# Side-chain changes in a nanobody designed against the molybdopterin synthase sulfur carrier subunit

The target is the molybdopterin synthase sulfur carrier subunit from Basidiomycota.

Target sequence: MSNGTPSVRVLYFASARTTIGHSSETISLPTTPFPLASLITLIANKYSSRGAEAVLRTCRWSVDNTLIEIDELIEWTLHGREEVAAIPPVSGG

Starting nanobody, numbered sequentially along the chain: QLQLVESGGGLVQAGGSMRLSCAASRNIRNHSIGWHRQAPGKQRELVAKILWDITYVADSVKGRFTISRDNTKNTVYLQMNSLKVEDTAVYYCAAPDAEIGETYWGQGTQVTVSS

Predicted structure:
């Protein structure tokens, strides 16, 4: 149907899934390249009423099964069709 | 619409320190906020960025500049130490609007480092 708007699939694991209320969704990218940090901001704002910021701050993130180092996260960019995963710590944070 | 106002610039001697502030018109806790600078005759360059507790500082200023935020004041700071003449520039605060892909820019604050 619409194929002119790039998008990514976001997977939510563990406490991220619980807080957000579902395991995945497709998010349209307003521009490309689109910063991963901006995607994270979109998600935190979208689910702010559920307190998503707290769990998302603890997450590691992956893009197409590549775990993103914390110092690379803020500069990482997305182009559409990536699979992005929010991976919170399993215990004790 | 998010508005950003920079302050704290001025004249400083080489080796000195200065702190810039970027005051936002509304809550920025979930915004990626960056400082950029533009020296005369050069392209604007990224200096530092912050999202929550995650920070990035450009190699050219690493060890000398530190970015931080105070969410209770909706303000992001750039602490500049060991200033060099080469740091002379107009410093701009920027925040992407992730929902529309646009970037909000402040009007800039001049930093002049004299030898």
């Amino acid at each position: 149907m619409s194929n002119g708007t790039p998008s990514v699939r976001v997977l939510y694991f563990a406490s991220a899934r619980t807080t957000i209320g579902h395991s995945s969704e497709t998010i349209s990218l307003p521009t490309t390249p689109f910063p991963l940090a901006s995607l994270i901001t979109l998600i935190a704002n979208k689910y702010s009423s559920r307190g998503a910021e707290a769990v998302l701050r603890t997450c590691r993130w992956s893009v197409d099964n590549t775990l993103i180092e914390i110092d690379e996260l803020i500069e990482w960019t997305l182009h559409g069709r990536e699979e992005v995963a929010a991976i919170p710590p399993v215990s004790g944070g | 619409q998010l508005q950003l106002v920079e302050s704290g610039g001025g004249l400083v001697q080489a080796g000195g320190s200065m702190r810039l502030s970027c005051a936002a018109s509304r809550n920025i806790r979930n915004h990626s906020i960056g400082w950029h600078r533009q020296a005369p005759g050069k392209q604007r360059e990224l200096v530092a960025k912050i999202l929550w507790d995650i920070t990035y500082v450009a190699d050219s200023v690493k060890g000398r500049f530190t970015i931080s935020r105070d969410n209770t004041k909706n303000t992001v700071y750039l602490q500049m130490n060991s200033l060099k003449v080469e740091d002379t520039a107009v410093y701009y605060c920027a925040a992407p609007d992730a929902e529309i892909g646009e970037t909000y820019w402040g009007q800039g604050t001049q930093v002049t480092v004299s030898s």

Every structure and every judgement of binding here is computed rather than measured.

## N30->W

In CDR1, the binder's N30 lies against target A44, hydrogen-bonds to N45 and makes a backbone hydrogen bond with T41. With N30->W, predictions suggest the binder may well bind less avidly. The variant cannot be placed reliably, but tryptophan probably fits poorly where a small amide makes polar contacts. The starting design remains the current lead.

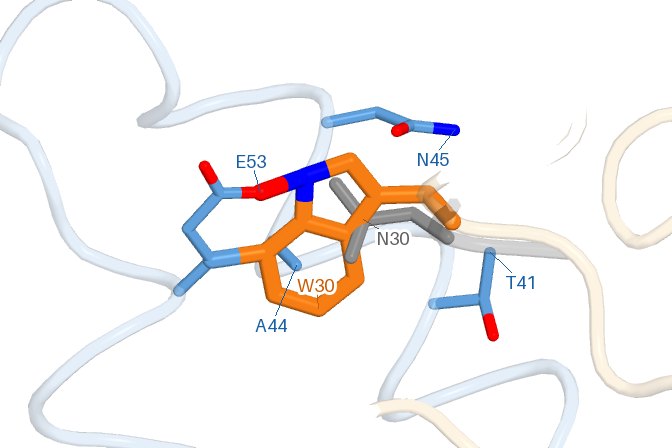
N30->W near target T41, A44, N45 and E53, with the old side chain gray, the new one orange and target residues blue. Dashes in these pictures mark polar contacts in a single prediction; some don't hold up in repeat predictions, and the text doesn't count them.

## S32->F

The binder's S32, also in CDR1, only grazes target T41 and I74. The modelled interface after S32->F is plausibly far less stable. No dependable binding arrangement emerges, perhaps because a rigid ring needs more room than this site offers.

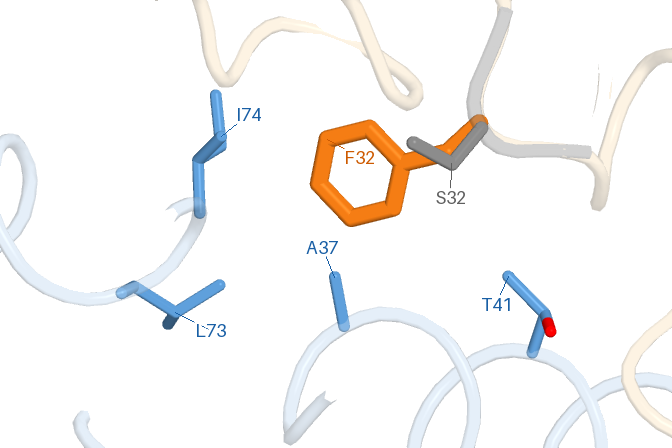
S32->F near target A37, T41, L73 and I74.

## R29->K

In CDR1, the binder's R29 rests against target E53 and forms a salt bridge with it. Compared with the current lead, the binder carrying R29->K shows essentially no change in predicted affinity. Lysine keeps both interactions, and binder I54 gains contact with target I74. Either positive side chain appears to serve, and arginine stays.

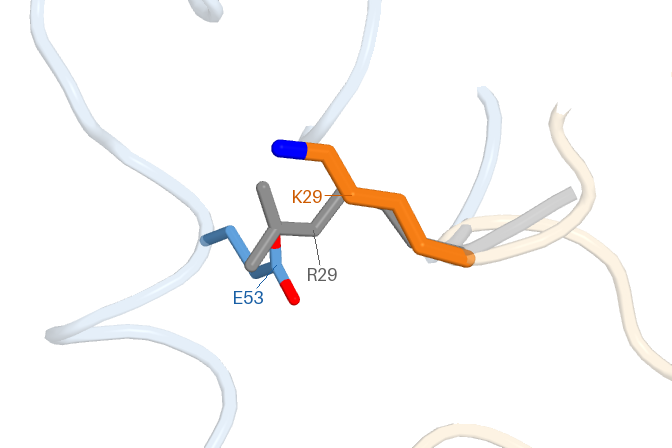
R29->K beside target E53.

## E99->N

The binder's E99, in CDR3, leans on target L42. For binding to the target, E99->N is predicted to be detrimental. The new contacts are uncertain, though the shorter asparagine may struggle to reach the leucine.

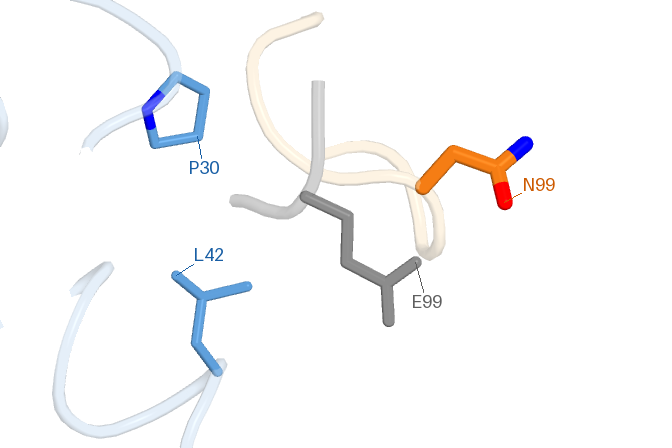
E99->N near target P30 and L42.

## A98->F

The neighbouring binder residue, A98, nestles against S38, T41 and L42 on a target helix. With A98->F, the modelled binder may well bind far less avidly. Its position on the target is unresolved; a site that suits a methyl group probably cannot hold a phenyl ring.

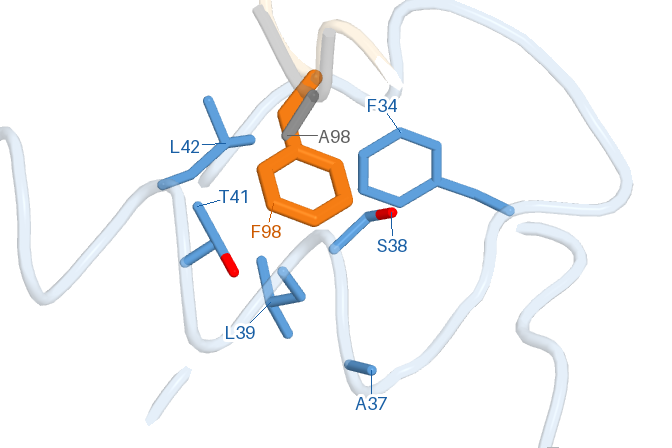
A98->F laid onto the earlier design's pose, near target F34, S38, T41 and L42.

## Y56->K

In CDR2, the binder's Y56 contacts target I74 and E75 and hydrogen-bonds to the latter. The computed interface after Y56->K is plausibly more stable. Lysine still lies along both residues, while forming a salt bridge with target E72 and a hydrogen bond to the backbone of D71. A flexible, positive side chain likely suits this acidic stretch. This variant becomes the current lead.

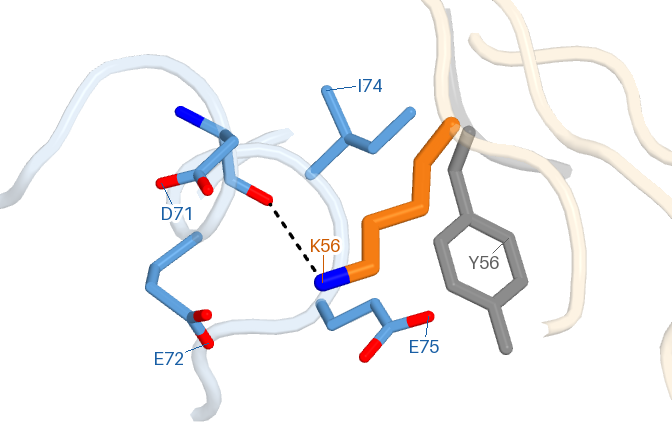
Y56->K near target D71, E72, I74 and E75.

## W52->Q

The binder's W52, in CDR2, spreads across target I40, E53, L56 and R57. Relative to the current lead, the binder carrying W52->Q shows a large loss of predicted affinity. The complex cannot be modelled with confidence, but glutamine presumably fails to replace the broad nonpolar face of the indole.

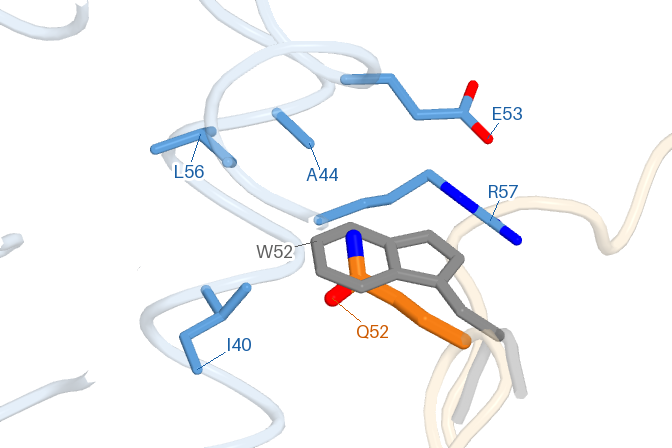
W52->Q laid onto the earlier design's pose, near target I40, E53, L56 and R57.

## S32->L

In the current lead, S32 lightly brushes target A37 and T41. For binding, S32->L is predicted to be about neutral. Leucine settles against target A37 and I74, but binder N30 loses its hydrogen bond to target N45, so gain and loss may cancel. Leucine seems easier to accommodate than phenylalanine, although that change is tested in a different background. Serine is kept.

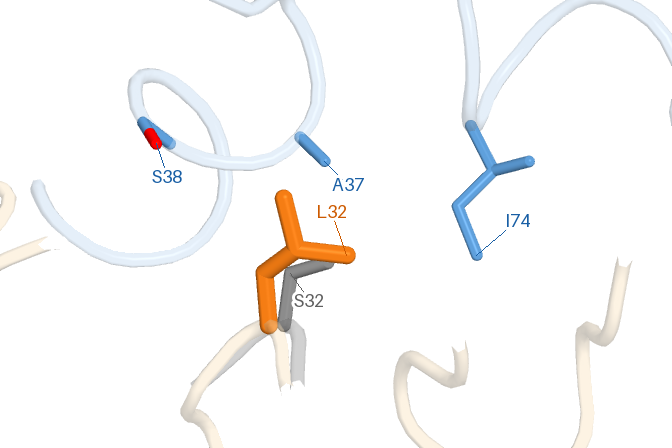
S32->L near target A37, S38 and I74.

## I100->G

In CDR3, the binder's I100 makes only marginal contact with target P30 and T31. With I100->G, the binder may well bind less avidly, according to the prediction. Glycine skims those residues and F34, while binder A98 loses its packing against target S38 and T41, and binder E99 against target L42. Isoleucine may therefore help by holding the loop in shape.

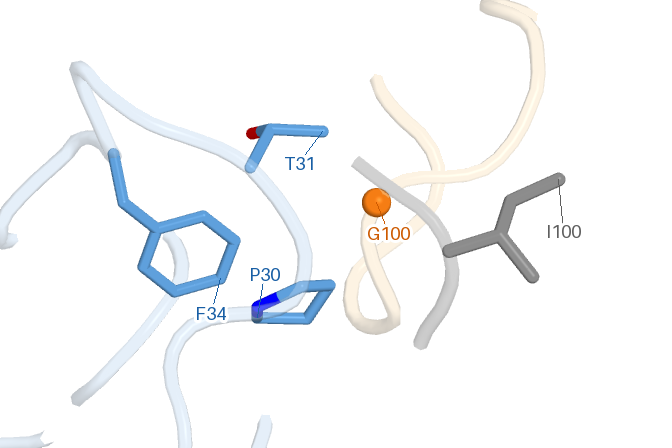
I100->G near target P30, T31 and F34.

## E99->N alongside K56

The binder's E99 still rests on target L42 in the current lead. The predicted interface after E99->N is plausibly less stable. Asparagine scarcely reaches target P30 and L42, and binder A98 no longer sits against target T41. This supports the inference that side-chain length matters here, although the lost charge could also contribute.

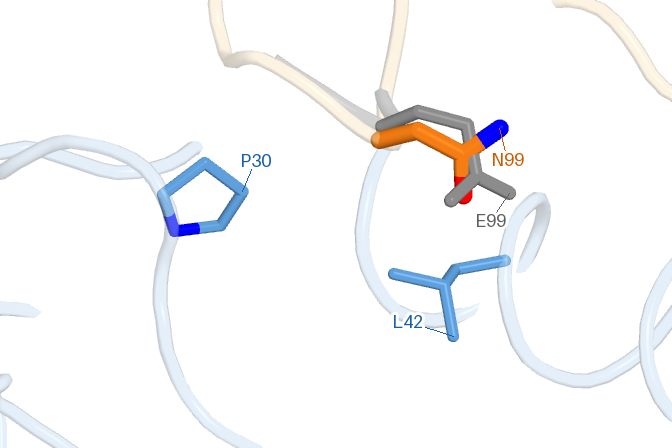
E99->N with target P30 and L42.

## R29->K alongside K56

The current lead retains the salt bridge from its R29 to target E53. Against that lead, the binder carrying R29->K shows about the same computed affinity. Lysine again preserves the bridge, suggesting that charge matters more than the shape of the charged group. The change is not carried forward.

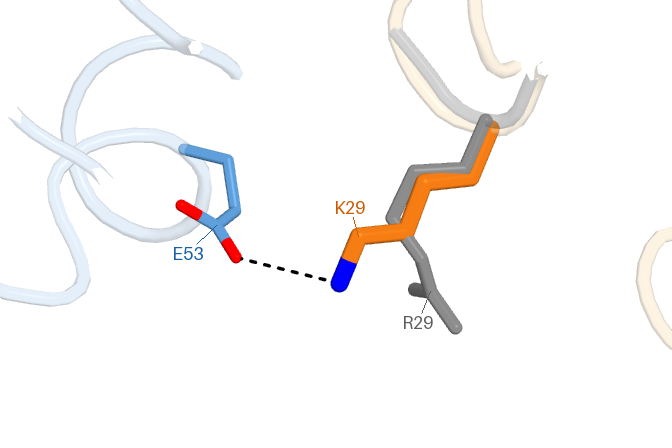
R29->K with target E53.

## H31->D

The binder's H31, in CDR1, lies against target T41. For binding to the target, H31->D is predicted to be strongly beneficial. Aspartate only grazes target T41 and N45, while binder I54 gains packing against target L73. These contacts do not readily explain so large a gain, though removing the ring might let the binder seat better. The variant, carrying D31 and K56, becomes the current lead.

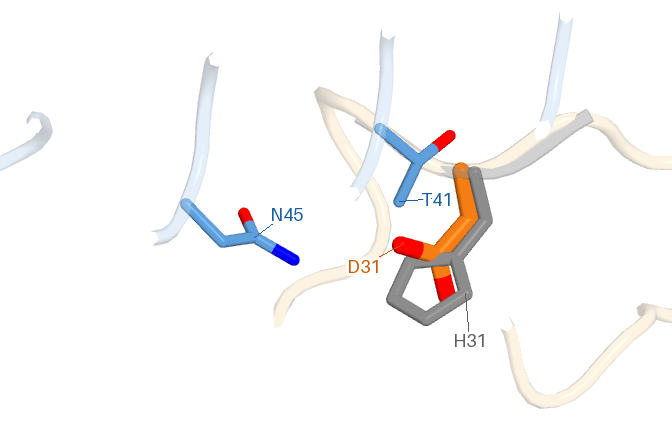
H31->D near target T41 and N45.

## A98->L

The binder's A98 remains tucked against target S38, T41 and L42. With A98->L, the modelled binder may well bind less avidly. Leucine touches the same residues, but binder E99 loses its hold on target L42. Taken with the phenylalanine variant, this suggests that extra bulk displaces the adjoining part of CDR3.

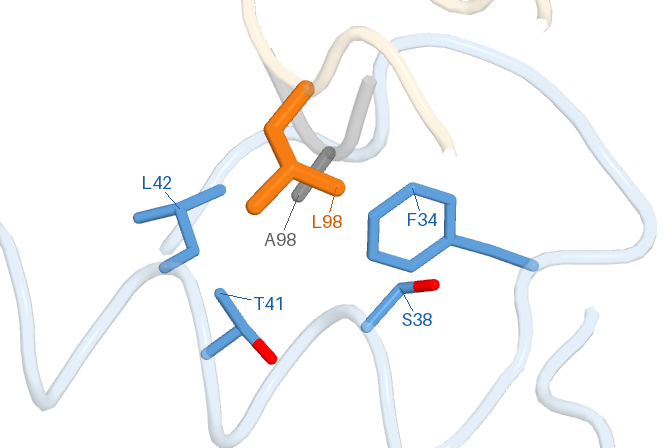
A98->L near target F34, S38, T41 and L42.

## L51->F

In CDR2, the binder's L51 contacts target A37 and I40. The computed interface after L51->F is plausibly more stable. Phenylalanine keeps those contacts and extends to target L73 and I74, probably filling a hydrophobic patch that leucine only partly covers. F51 joins D31 and K56 in the current lead.

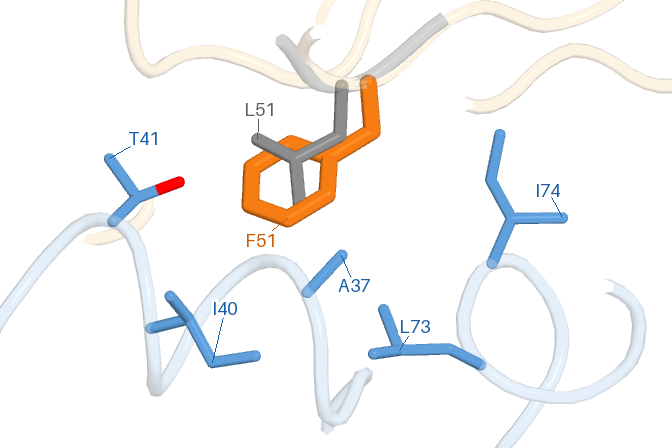
L51->F near target A37, I40, L73 and I74.

## I33->V

The binder's I33, in CDR1, has no persistent contact with the target. Compared with the current lead, the binder carrying I33->V shows no appreciable change in predicted affinity. Valine also stays clear, which likely explains the result, and isoleucine is retained.

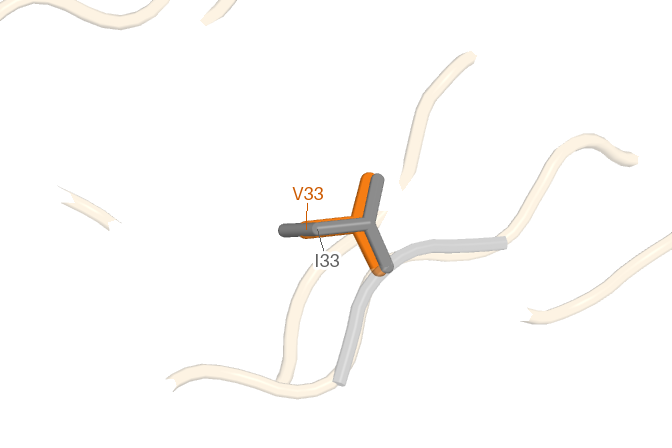
I33->V, with no target residue close enough to be drawn.

## W52->Q alongside D31, F51 and K56

The binder's W52 now covers target I40, L56 and R57. For binding, W52->Q is expected to be detrimental. Glutamine keeps only the contact with R57, and binder R29 gains a backbone hydrogen bond with that same target residue. The penalty is milder than in the earlier background, and probably reflects the lost hydrophobic packing.

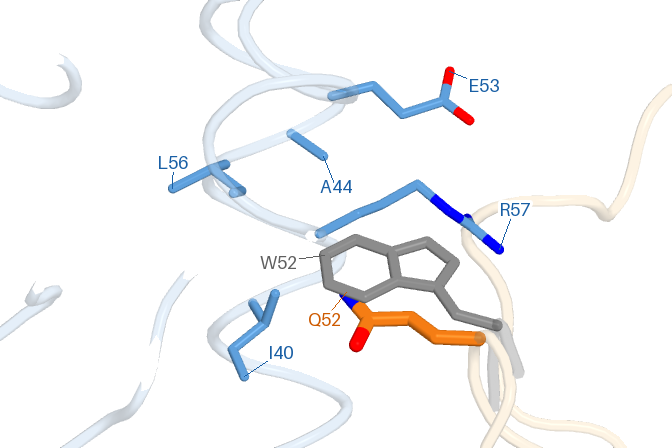
W52->Q near target I40, L56 and R57.

## G101->I

In CDR3, the binder's G101 just skirts target loop residues P30, T31 and F34. The modelled interface after G101->I is plausibly much less stable. Isoleucine presses against P30 and T31, but binder K56 loses its packing on target I74. The branched side chain may shift the binder or restrict a backbone shape that glycine permits.

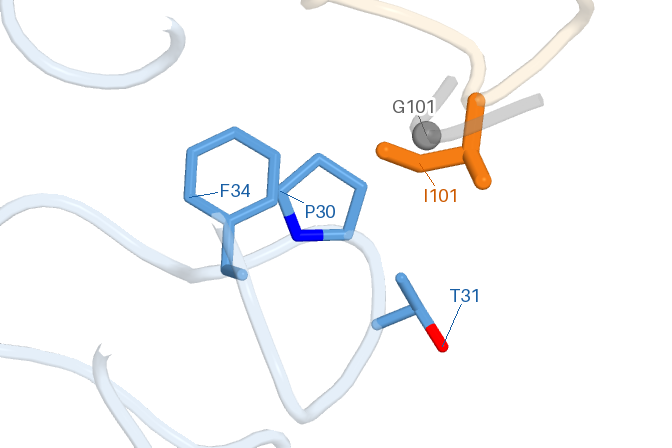
G101->I near target P30, T31 and F34.

## I28->V

The binder's I28, in CDR1, does not consistently touch the target. With I28->V, predictions suggest the binder may well bind just as before. Valine makes no lasting contact either, so the trim probably leaves the interface undisturbed. It is not adopted.

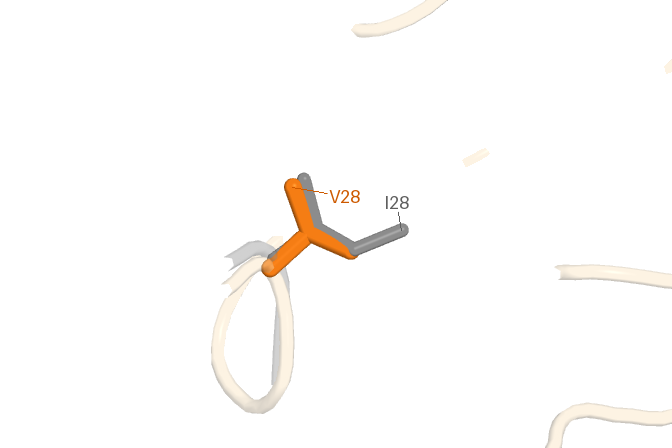
I28->V, with no target residue near enough to be drawn.

## The design combining H31->D, L51->F and Y56->K

The best design overall carries these three changes and is predicted to bind far better than the starting nanobody, through a confidently modelled interface.

Final sequence: QLQLVESGGGLVQAGGSMRLSCAASRNIRNDSIGWHRQAPGKQRELVAKIFWDITKVADSVKGRFTISRDNTKNTVYLQMNSLKVEDTAVYYCAAPDAEIGETYWGQGTQVTVSS

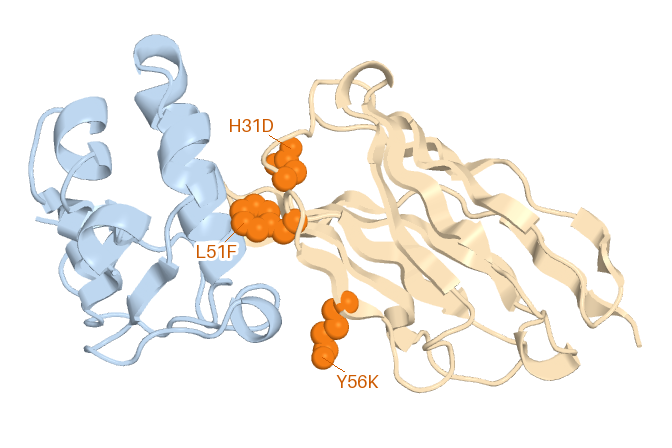
The whole final complex, with the target pale blue, the binder pale orange and the side chains from H31->D, L51->F and Y56->K as orange spheres.

The predictions favor a binder whose CDR2 covers the target's hydrophobic surface. Aromatic side chains suit positions 51 and 52: F51 spans target A37, I40, L73 and I74, and W52 covers target I40, L56 and R57. Binder I54 adds aliphatic packing against target I70 and L73.

Around this patch, they favor complementary charge. Binder position 29 takes arginine or lysine opposite target E53. Lysine is preferred to tyrosine at binder position 56, although in the final model it keeps only its packing against target I74 and E75, without the salt bridge to E72. Binder D53 pairs with target R57, and binder K49 hydrogen-bonds to the backbone of target I74, but neither position is varied.

In CDR1 and CDR3, the predictions favor a close fit to the target helix bearing T41 and L42. On the binder, that means a small hydrogen-bonding residue at 30, aspartate over histidine at 31, alanine at 98 and the longer glutamate over asparagine at 99, with I100 and G101 apparently supporting the loop. They disfavor large rings at 30 and 32, added bulk at 98 and 101, glycine at 100 and glutamine in place of W52.